User: The target is a DUF3850 domain-containing protein from Bacillota: MISVKGDDFKMAEHTRHKLKIKEDFANAIITGDKNFEIRKNDRGFQRGDLIEFVVVDDKGVAHHHEIDEYIYKINYVMNGYGLKNGYVVFGIEDVFK

The starting nanobody, numbered sequentially along its chain, is: QVQLVETGGGSVQAGDSLTLSCAASERDPDYLRIGWYRQVPGKEREPVAALFILRGRTNYADSVEGRFTISRDNAKNTMYLRMSSLKPEDTAVYYCAARVWDGGGGPNQYWGQGTQVTVSS

This is the structural model for those sequences.
């Protein structure tokens, strides 16, 4: 079988990243106030990569959130400009816009 | 684990209508979103339609807006894509997808195997 489970938007060139996020930030993304992430670039975030969020509490336990329904795509990546070394800012958009 | 099976694909003429079905396995998944995607050989799989479960919102790709309708029959655990005014440009393999909450592991996406739709001029 050539298809893969669950995360097969792009077969070879783009990575799916499952990221933990706190509720306040997830709320801001859902309302549209926030359309970016600042992360340590330990995963090689690239334009076209997919982002899925899991809302977690202070103990790291996953909780239901409306953002569970969404998959995002990275549309812009930058570094520098006062960011700590090794960090990036990337923009995200809903794959359904 | 959710298993999805598409049916209803086939060959039709431009202007025709076609309805795709996607049946889920025997379980009652904790659905978050259901949707349809399509892929033309040599191109990336693209979103076509989605039904977001929490609020019942639907989204469509610009190219199919007004012609396609996603729907769901909860009693039959089946989702549909009704496609009208079909164009040759709609020729693709169509995949259904379900985003499901998998207990403590959080949300995951599951895909069907795809069904071919071919629209001749």
């Amino acid at each position: 079988m050539i298809s893969v489970k669950g995360d097969d938007f792009k077969m070879a060139e783009h990575t799916r990243h499952k990221l933990k996020i706190k509720e306040d930030f997830a709320n801001a993304i859902i309302t549209g106030d926030k359309n970016f992430e600042i992360r340590k670039n330990d995963r090689g975030f690239q334009r076209g990569d997919l982002i899925e969020f899991v809302v977690v509490d202070d103990k790291g336990v996953a909780h239901h959130h409306e953002i569970d329904e969404y998959i995002y795509k990275i549309n812009y990546v930058m570094n520098g400009y006062g960011l700590k070394n090794g960090y990036v800012v990337f923009g995200i958009e809903d794959v359904f816009k | 684990q959710v298993q999805l099976v598409e049916t209803g694909g086939g060959s039709v003429q431009a202007g025709d209508s076609l309805t795709l079905s996607c049946a889920a396995s025997e379980r009652d998944p904790d659905y978050l979103r259901i949707g349809w995607y399509r892929q033309v050989p040599g191109k990336e799989r693209e979103p076509v339609a989605a039904l977001f479960i929490l609020r019942g919102r639907t989204n469509y790709a610009d190219s199919v807006e007004g012609r396609f309708t996603i729907s769901r029959d909860n009693a039959k655990n089946t989702m549909y894509l009704r496609m009208s005014s079909l164009k040759p440009e709609d020729t693709a393999v169509y995949y259904c997808a379900a985003r499901v909450w998998d207990g403590g592991g959080g949300p995951n996406q599951y895909w069907g195997q795809g069904t071919q739709v071919t629209v001749s001029s």

Model: The structures and binding effects discussed here all come from a model, and none is an experimental measurement.

User: What does A50->V in the binder's CDR2 do?

Model: It is predicted to destabilize the complex. A50 rests against the target's F96, and with valine the model finds no reliable binding pose. A branched side chain may be too large for the space beside that ring, so alanine stays.

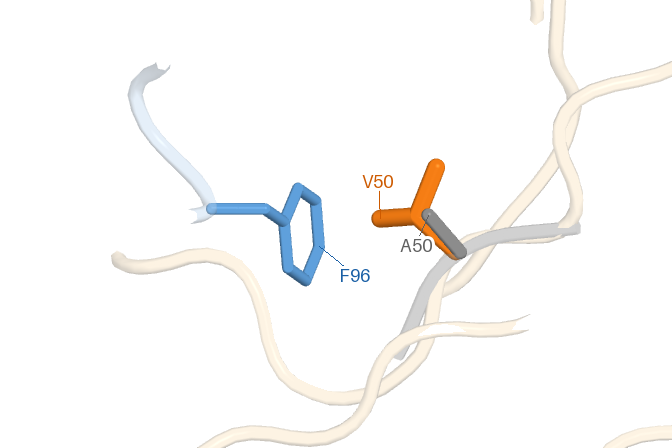
A50->V near the target's F96, overlaid on the earlier pose, with the old side chain gray, the new one orange and target residues blue. Throughout, dashed lines are the polar contacts of just the one model drawn; the description keeps to bonds found in a majority of the models.

User: What about G105->D in CDR3?

Model: The mutation is predicted to be neutral. Glycine only grazes the target's K18, and aspartate brushes K18, V54 and A62 without forming a salt bridge to the lysine. The charge seems to find no use here, and the starting design remains the best so far.

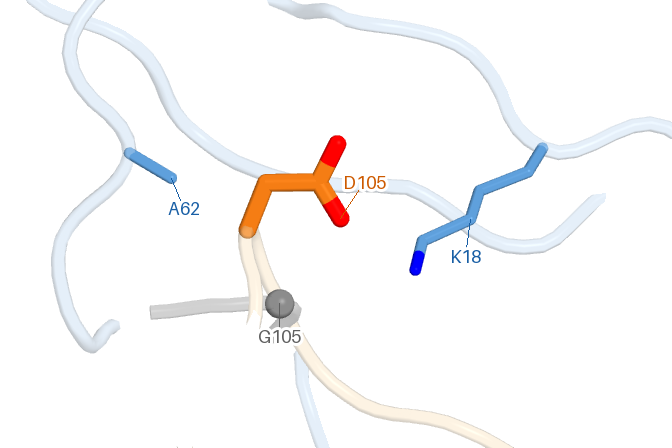
G105->D with the target's K18 and A62.

User: And R99->K together with N108->D, both in CDR3?

Model: This mutant ranks higher and becomes the best design so far. Lysine keeps arginine's salt bridge to the target's E52, its packing on I71 and its hydrogen bond to the D68 backbone. It gives up packing on E52 and E69 but adds a bond to the Y70 backbone.

At binder position 108, a hydrogen bond to the target's K18 gives way to a salt bridge with R16. An acid plausibly suits this basic patch, though the pair's result cannot tell us how much each mutation contributes.

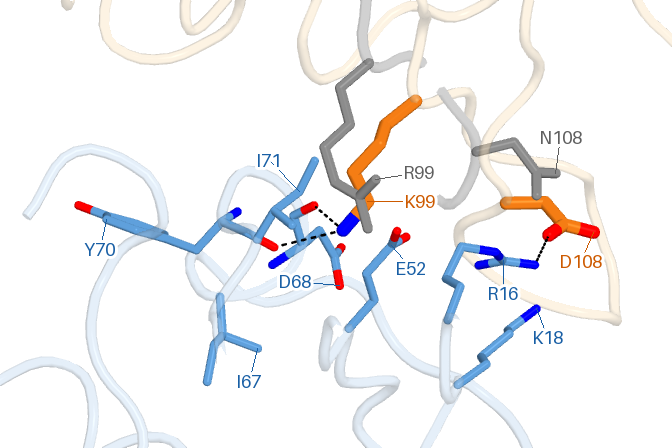
R99->K and N108->D with target residues including R16, K18, E52, D68 and Y70.

User: With those two in place, how does L32->F in CDR1 fare?

Model: It is much less likely to bind, by the model, and is dropped. Leucine lies against the target's D68, whereas the phenylalanine mutant has no dependable pose. The rigid ring probably needs more room than this spot offers.

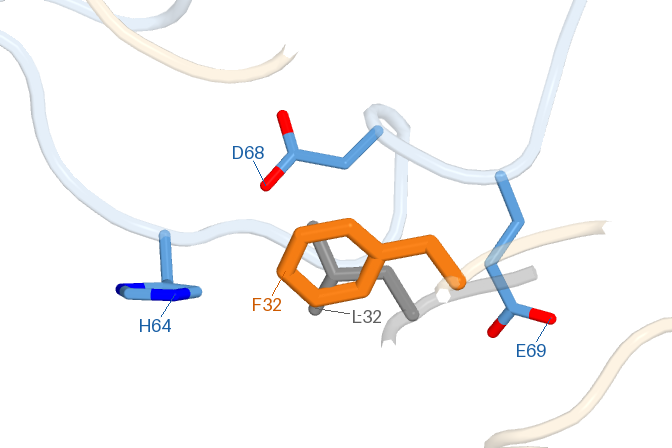
L32->F with the target's H64, D68 and E69.

User: What happens with Q109->E in CDR3?

Model: It ranks about level with the best design so far and is not kept. Glutamine packs against the target's E52. Glutamate gains a salt bridge to R16 but also places its negative charge near E52, so attraction and repulsion may cancel.

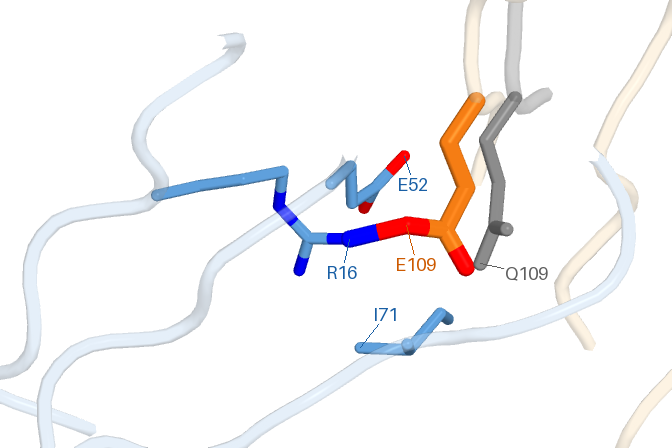
Q109->E with the target's R16, E52 and I71.

User: How about R55->H in CDR2 with G106->W in CDR3?

Model: The pair is predicted to be strongly deleterious, and no credible pose emerges. Before the change, the binder's R55 forms a salt bridge with the target's E66, while G106 skims K18, V54 and A62. Histidine is shorter and mostly uncharged, and tryptophan adds great bulk where there was no side chain. Either could be responsible, and neither is kept.

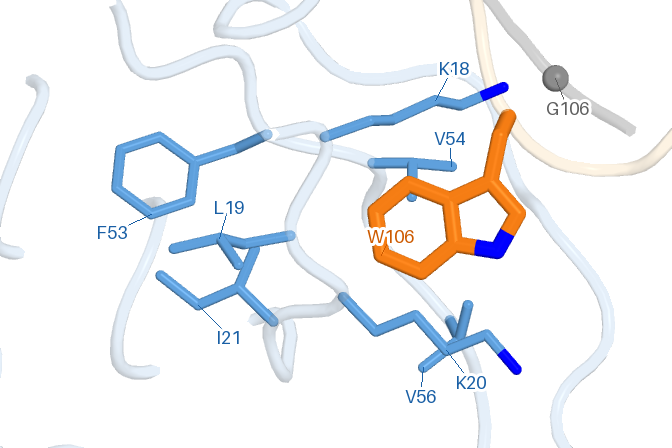
G106->W overlaid on the earlier pose, with target residues including K18, K20, V54 and V56.

User: What does G106->Q do by itself?

Model: It ranks far lower, again without a reliable pose, so changing this glycine is enough to upset the predicted complex. Its light contact with the target's K18, V54 and A62 may reflect a gap too narrow for a side chain, or the loop may need a backbone shape that favors glycine. G106 stays.

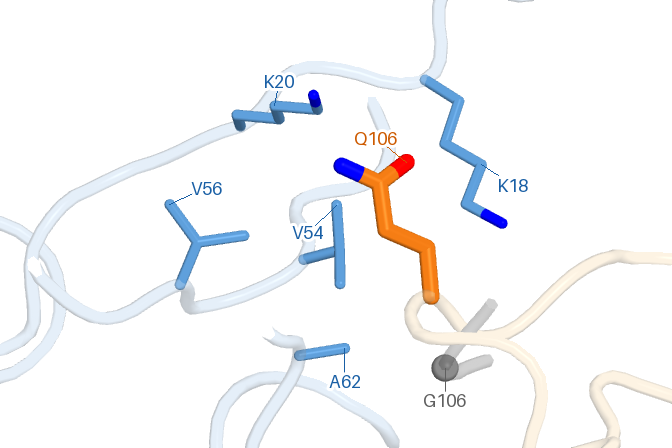
G106->Q overlaid on the earlier pose, with target residues including K18, V54 and A62.

User: And P107->Y, next along the loop?

Model: The model predicts a large destabilization and cannot place the mutant with confidence. The binder's P107 hydrogen-bonds through its backbone to the target's K18 and nestles against V54 and D68. Tyrosine is bigger and lacks proline's restraint on the backbone, either of which could spoil that fit. Proline is retained.

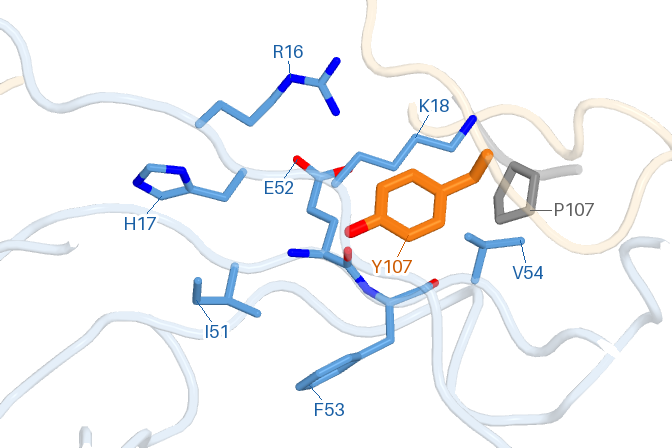
P107->Y overlaid on the earlier pose, with target residues including K18, E52 and V54.

User: What is the effect of F52->R in CDR2?

Model: It is predicted to be beneficial, giving a new best design so far. Arginine packs on the target's E69 and Y70 as phenylalanine does, and adds a hydrogen bond to Y70. Its long stem and polar tip seem to suit a surface that is both aromatic and acidic.

Nearby contacts shift too. The binder's R57 loses its own bond to Y70, I53 loses a backbone bond to E69, and K99 packs on the target's E52 and D68 instead of I71.

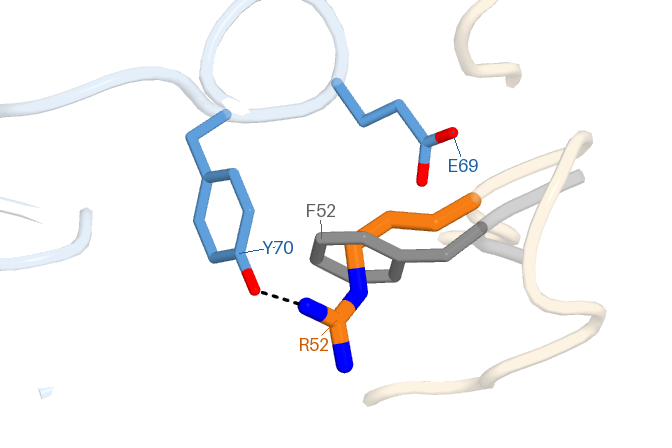
F52->R with the target's E69 and Y70.

User: Building on that, what about R33->N in CDR1 and L54->I in CDR2?

Model: This mutant ranks lower and is set aside. Asparagine keeps arginine's packing on the target's E69 and the hydrogen bond to its backbone, but no longer reaches I71. Isoleucine makes the same E69 contacts as leucine. The binder's R52 also trades its Y70 bond for a salt bridge with the target's D94. Lost reach and charge at position 33 are a plausible cause, but the isoleucine cannot be cleared.

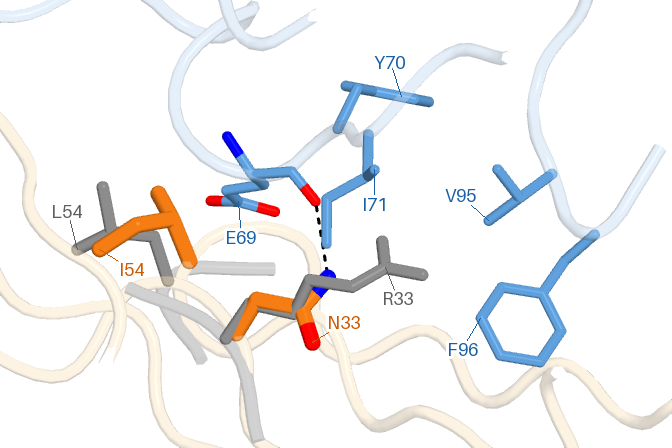
R33->N and L54->I with target residues including E69, Y70 and I71.

User: And R33->H with I53->V in CDR2?

Model: Together they are predicted to destabilize the complex, so neither is carried forward. Histidine still packs on the target's E69 and I71 but loses the bond to the E69 backbone. Valine gains a backbone hydrogen bond to E69, which isoleucine hardly contacts.

Meanwhile, the binder's R52 exchanges its Y70 bond for contacts with the target's D94 and the E69 backbone, and K99 loses its salt bridge to E52. Both mutants lacking R33 disturb R52, which suggests that R33 helps organize this area, though neither changes it alone.

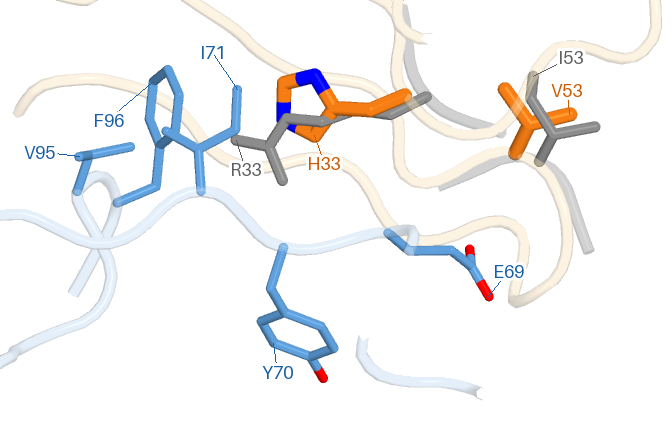
R33->H and I53->V with target residues including E69, Y70 and I71.

User: How do G106->A and P107->I in CDR3 fare together?

Model: By the model, this mutant is far less likely to bind, and it is discarded. Alanine has no consistent target contact, where glycine grazes V54 and A62. Isoleucine preserves proline's backbone bond to the target's K18 and its packing on V54 and D68. Elsewhere, the binder's L54, R55 and K99 lose some packing. These modest changes do not explain so large a drop, although strain in the loop might.

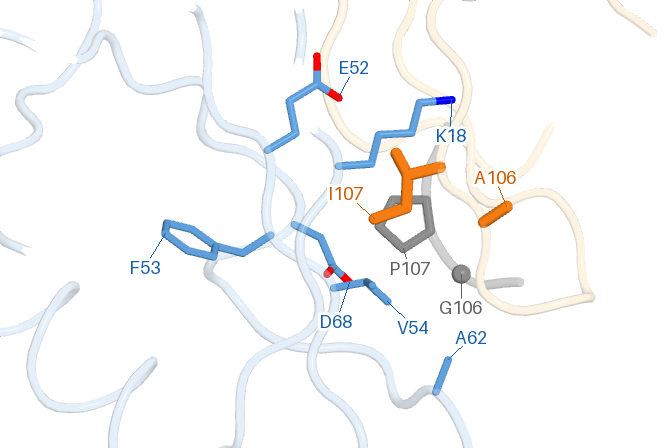
G106->A and P107->I with target residues including K18, V54, A62 and D68.

User: What about L32->V in CDR1 with I53->T in CDR2?

Model: The pair is predicted to stabilize the complex, and this is now the best design so far. Valine keeps leucine's contact with the target's D68, and threonine makes a backbone hydrogen bond to E69, which isoleucine only brushes. The binder's D30 gains a hydrogen bond to the target's H64, and K99 returns to I71, while L54, R55 and K99 each shed some other packing.

Smaller side chains may let the loops settle better, but the credit cannot be divided. The backbone bond alone is no guarantee, since the lower-ranking mutant with V53 has it too.

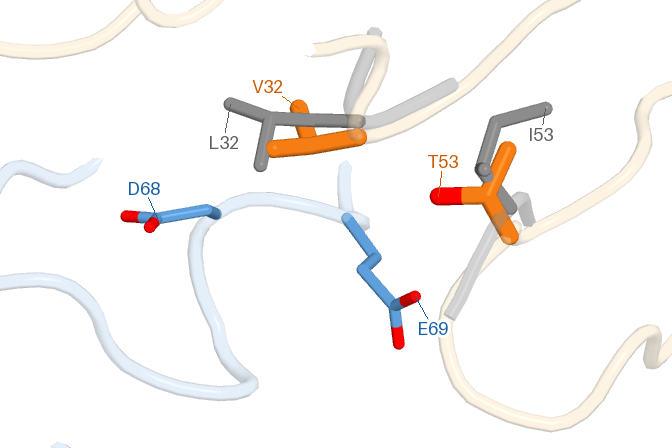
L32->V and I53->T with the target's D68 and E69.

User: What if D108->N restores the original CDR3 residue?

Model: The reversal is predicted to be deleterious, so aspartate stays. In the best design so far, the binder's D108 packs on the target's K5 and forms salt bridges with K5 and K18, rather than with R16 as earlier. Asparagine manages only a hydrogen bond to K18. Because the two side chains are so similar in shape, this single mutation points to the value of the negative charge.

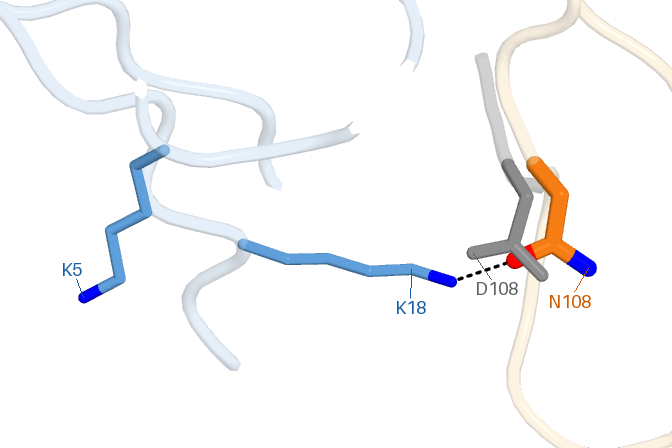
D108->N with the target's K5 and K18.

User: What does R52->N in CDR2 do?

Model: It ranks lower, and arginine is kept. Asparagine still touches the target's E69 but loses both the packing and the hydrogen bond with Y70, while the binder's K99 shifts from I71 to D68. Polarity alone seems insufficient here without the length to reach the tyrosine.

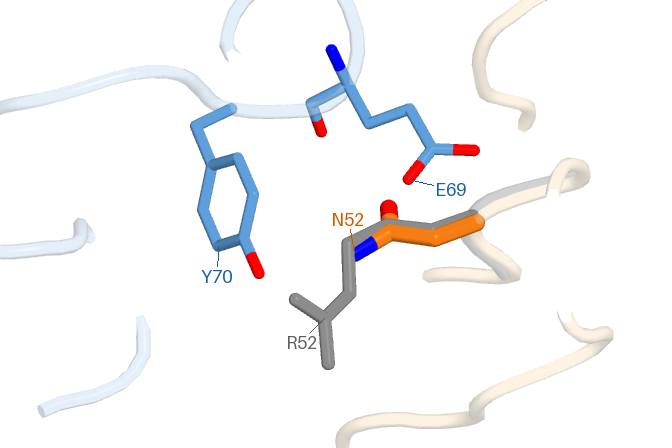
R52->N with the target's E69 and Y70.

User: And L54->E in the same loop?

Model: The model makes this mutant less likely to bind, so leucine remains. The backbone hydrogen bond to the target's E69 survives, but glutamate brings a like charge close to it, and the binder's T53 loses its bond to E69. Repulsion is the likely cause, and new packing of framework R45 on the target's F9 does not compensate.

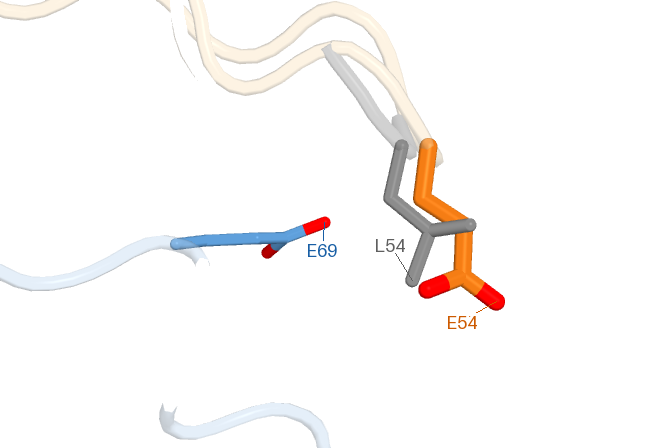
L54->E with the target's E69.

User: What about R52->Y in CDR2 with G106->M in CDR3?

Model: This combination ranks far lower and yields no trustworthy pose. It replaces the arginine that engages the target's E69 and Y70, as well as the glycine that skims K18, V54 and A62. Every mutant that alters G106 fares very poorly, so methionine is a reasonable suspect, but tyrosine's own effect is unknown. Neither is kept.

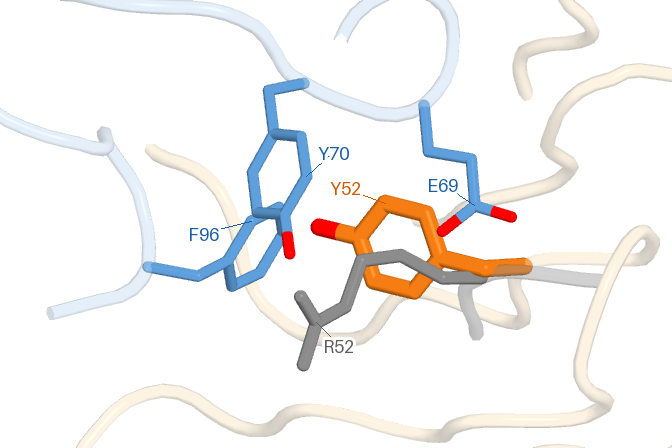
R52->Y with the target's E69, Y70 and F96.

User: Which design is best overall, and what does this target want from a binder?

Model: The best carries L32->V, F52->R, I53->T, R99->K and N108->D. It ranks far above the starting design and has a confidently predicted interface: QVQLVETGGGSVQAGDSLTLSCAASERDPDYVRIGWYRQVPGKEREPVAALRTLRGRTNYADSVEGRFTISRDNAKNTMYLRMSSLKPEDTAVYYCAAKVWDGGGGPDQYWGQGTQVTVSS

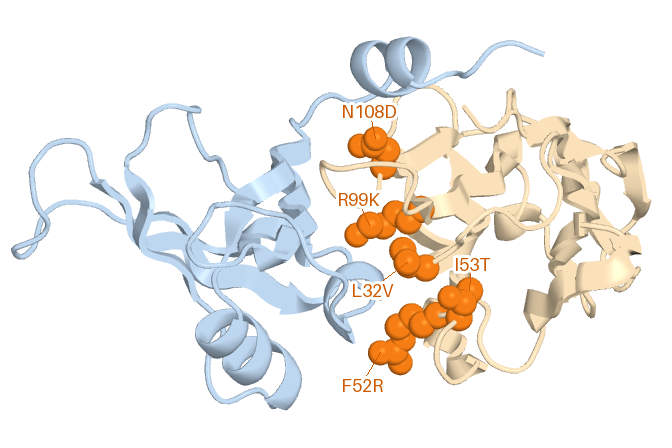
The final complex, with the target pale blue, the binder pale orange and side chains that differ from the start shown as orange spheres.

The predictions favor long, positively charged side chains facing the target's acidic surface. The binder's R33 and R52 engage the stretch from E69 to I71, R55 pairs with E66, and K99 pairs with the target's E52 while bonding to the D68 and Y70 backbones. The basic patch at the target's K5 and K18 favors an acid, supplied by D108.

Compact residues suit binder positions 32 and 50, against the target's D68 and F96, while T53 and L54 hold E69 through their backbones. In CDR3, the predictions favor keeping G106 and P107 beside the target's K18. The binder's W101 also lies against the target's A62, H63 and H64, though no mutant tests it.

The model disfavors extra bulk at binder positions 32, 50, 106 and 107, a short side chain at 52, and an acid at 54 next to the target's E69. Acids at binder positions 105 and 109 bring no predicted gain, so added charge appears to help only where it reaches an opposite charge without crowding a like one.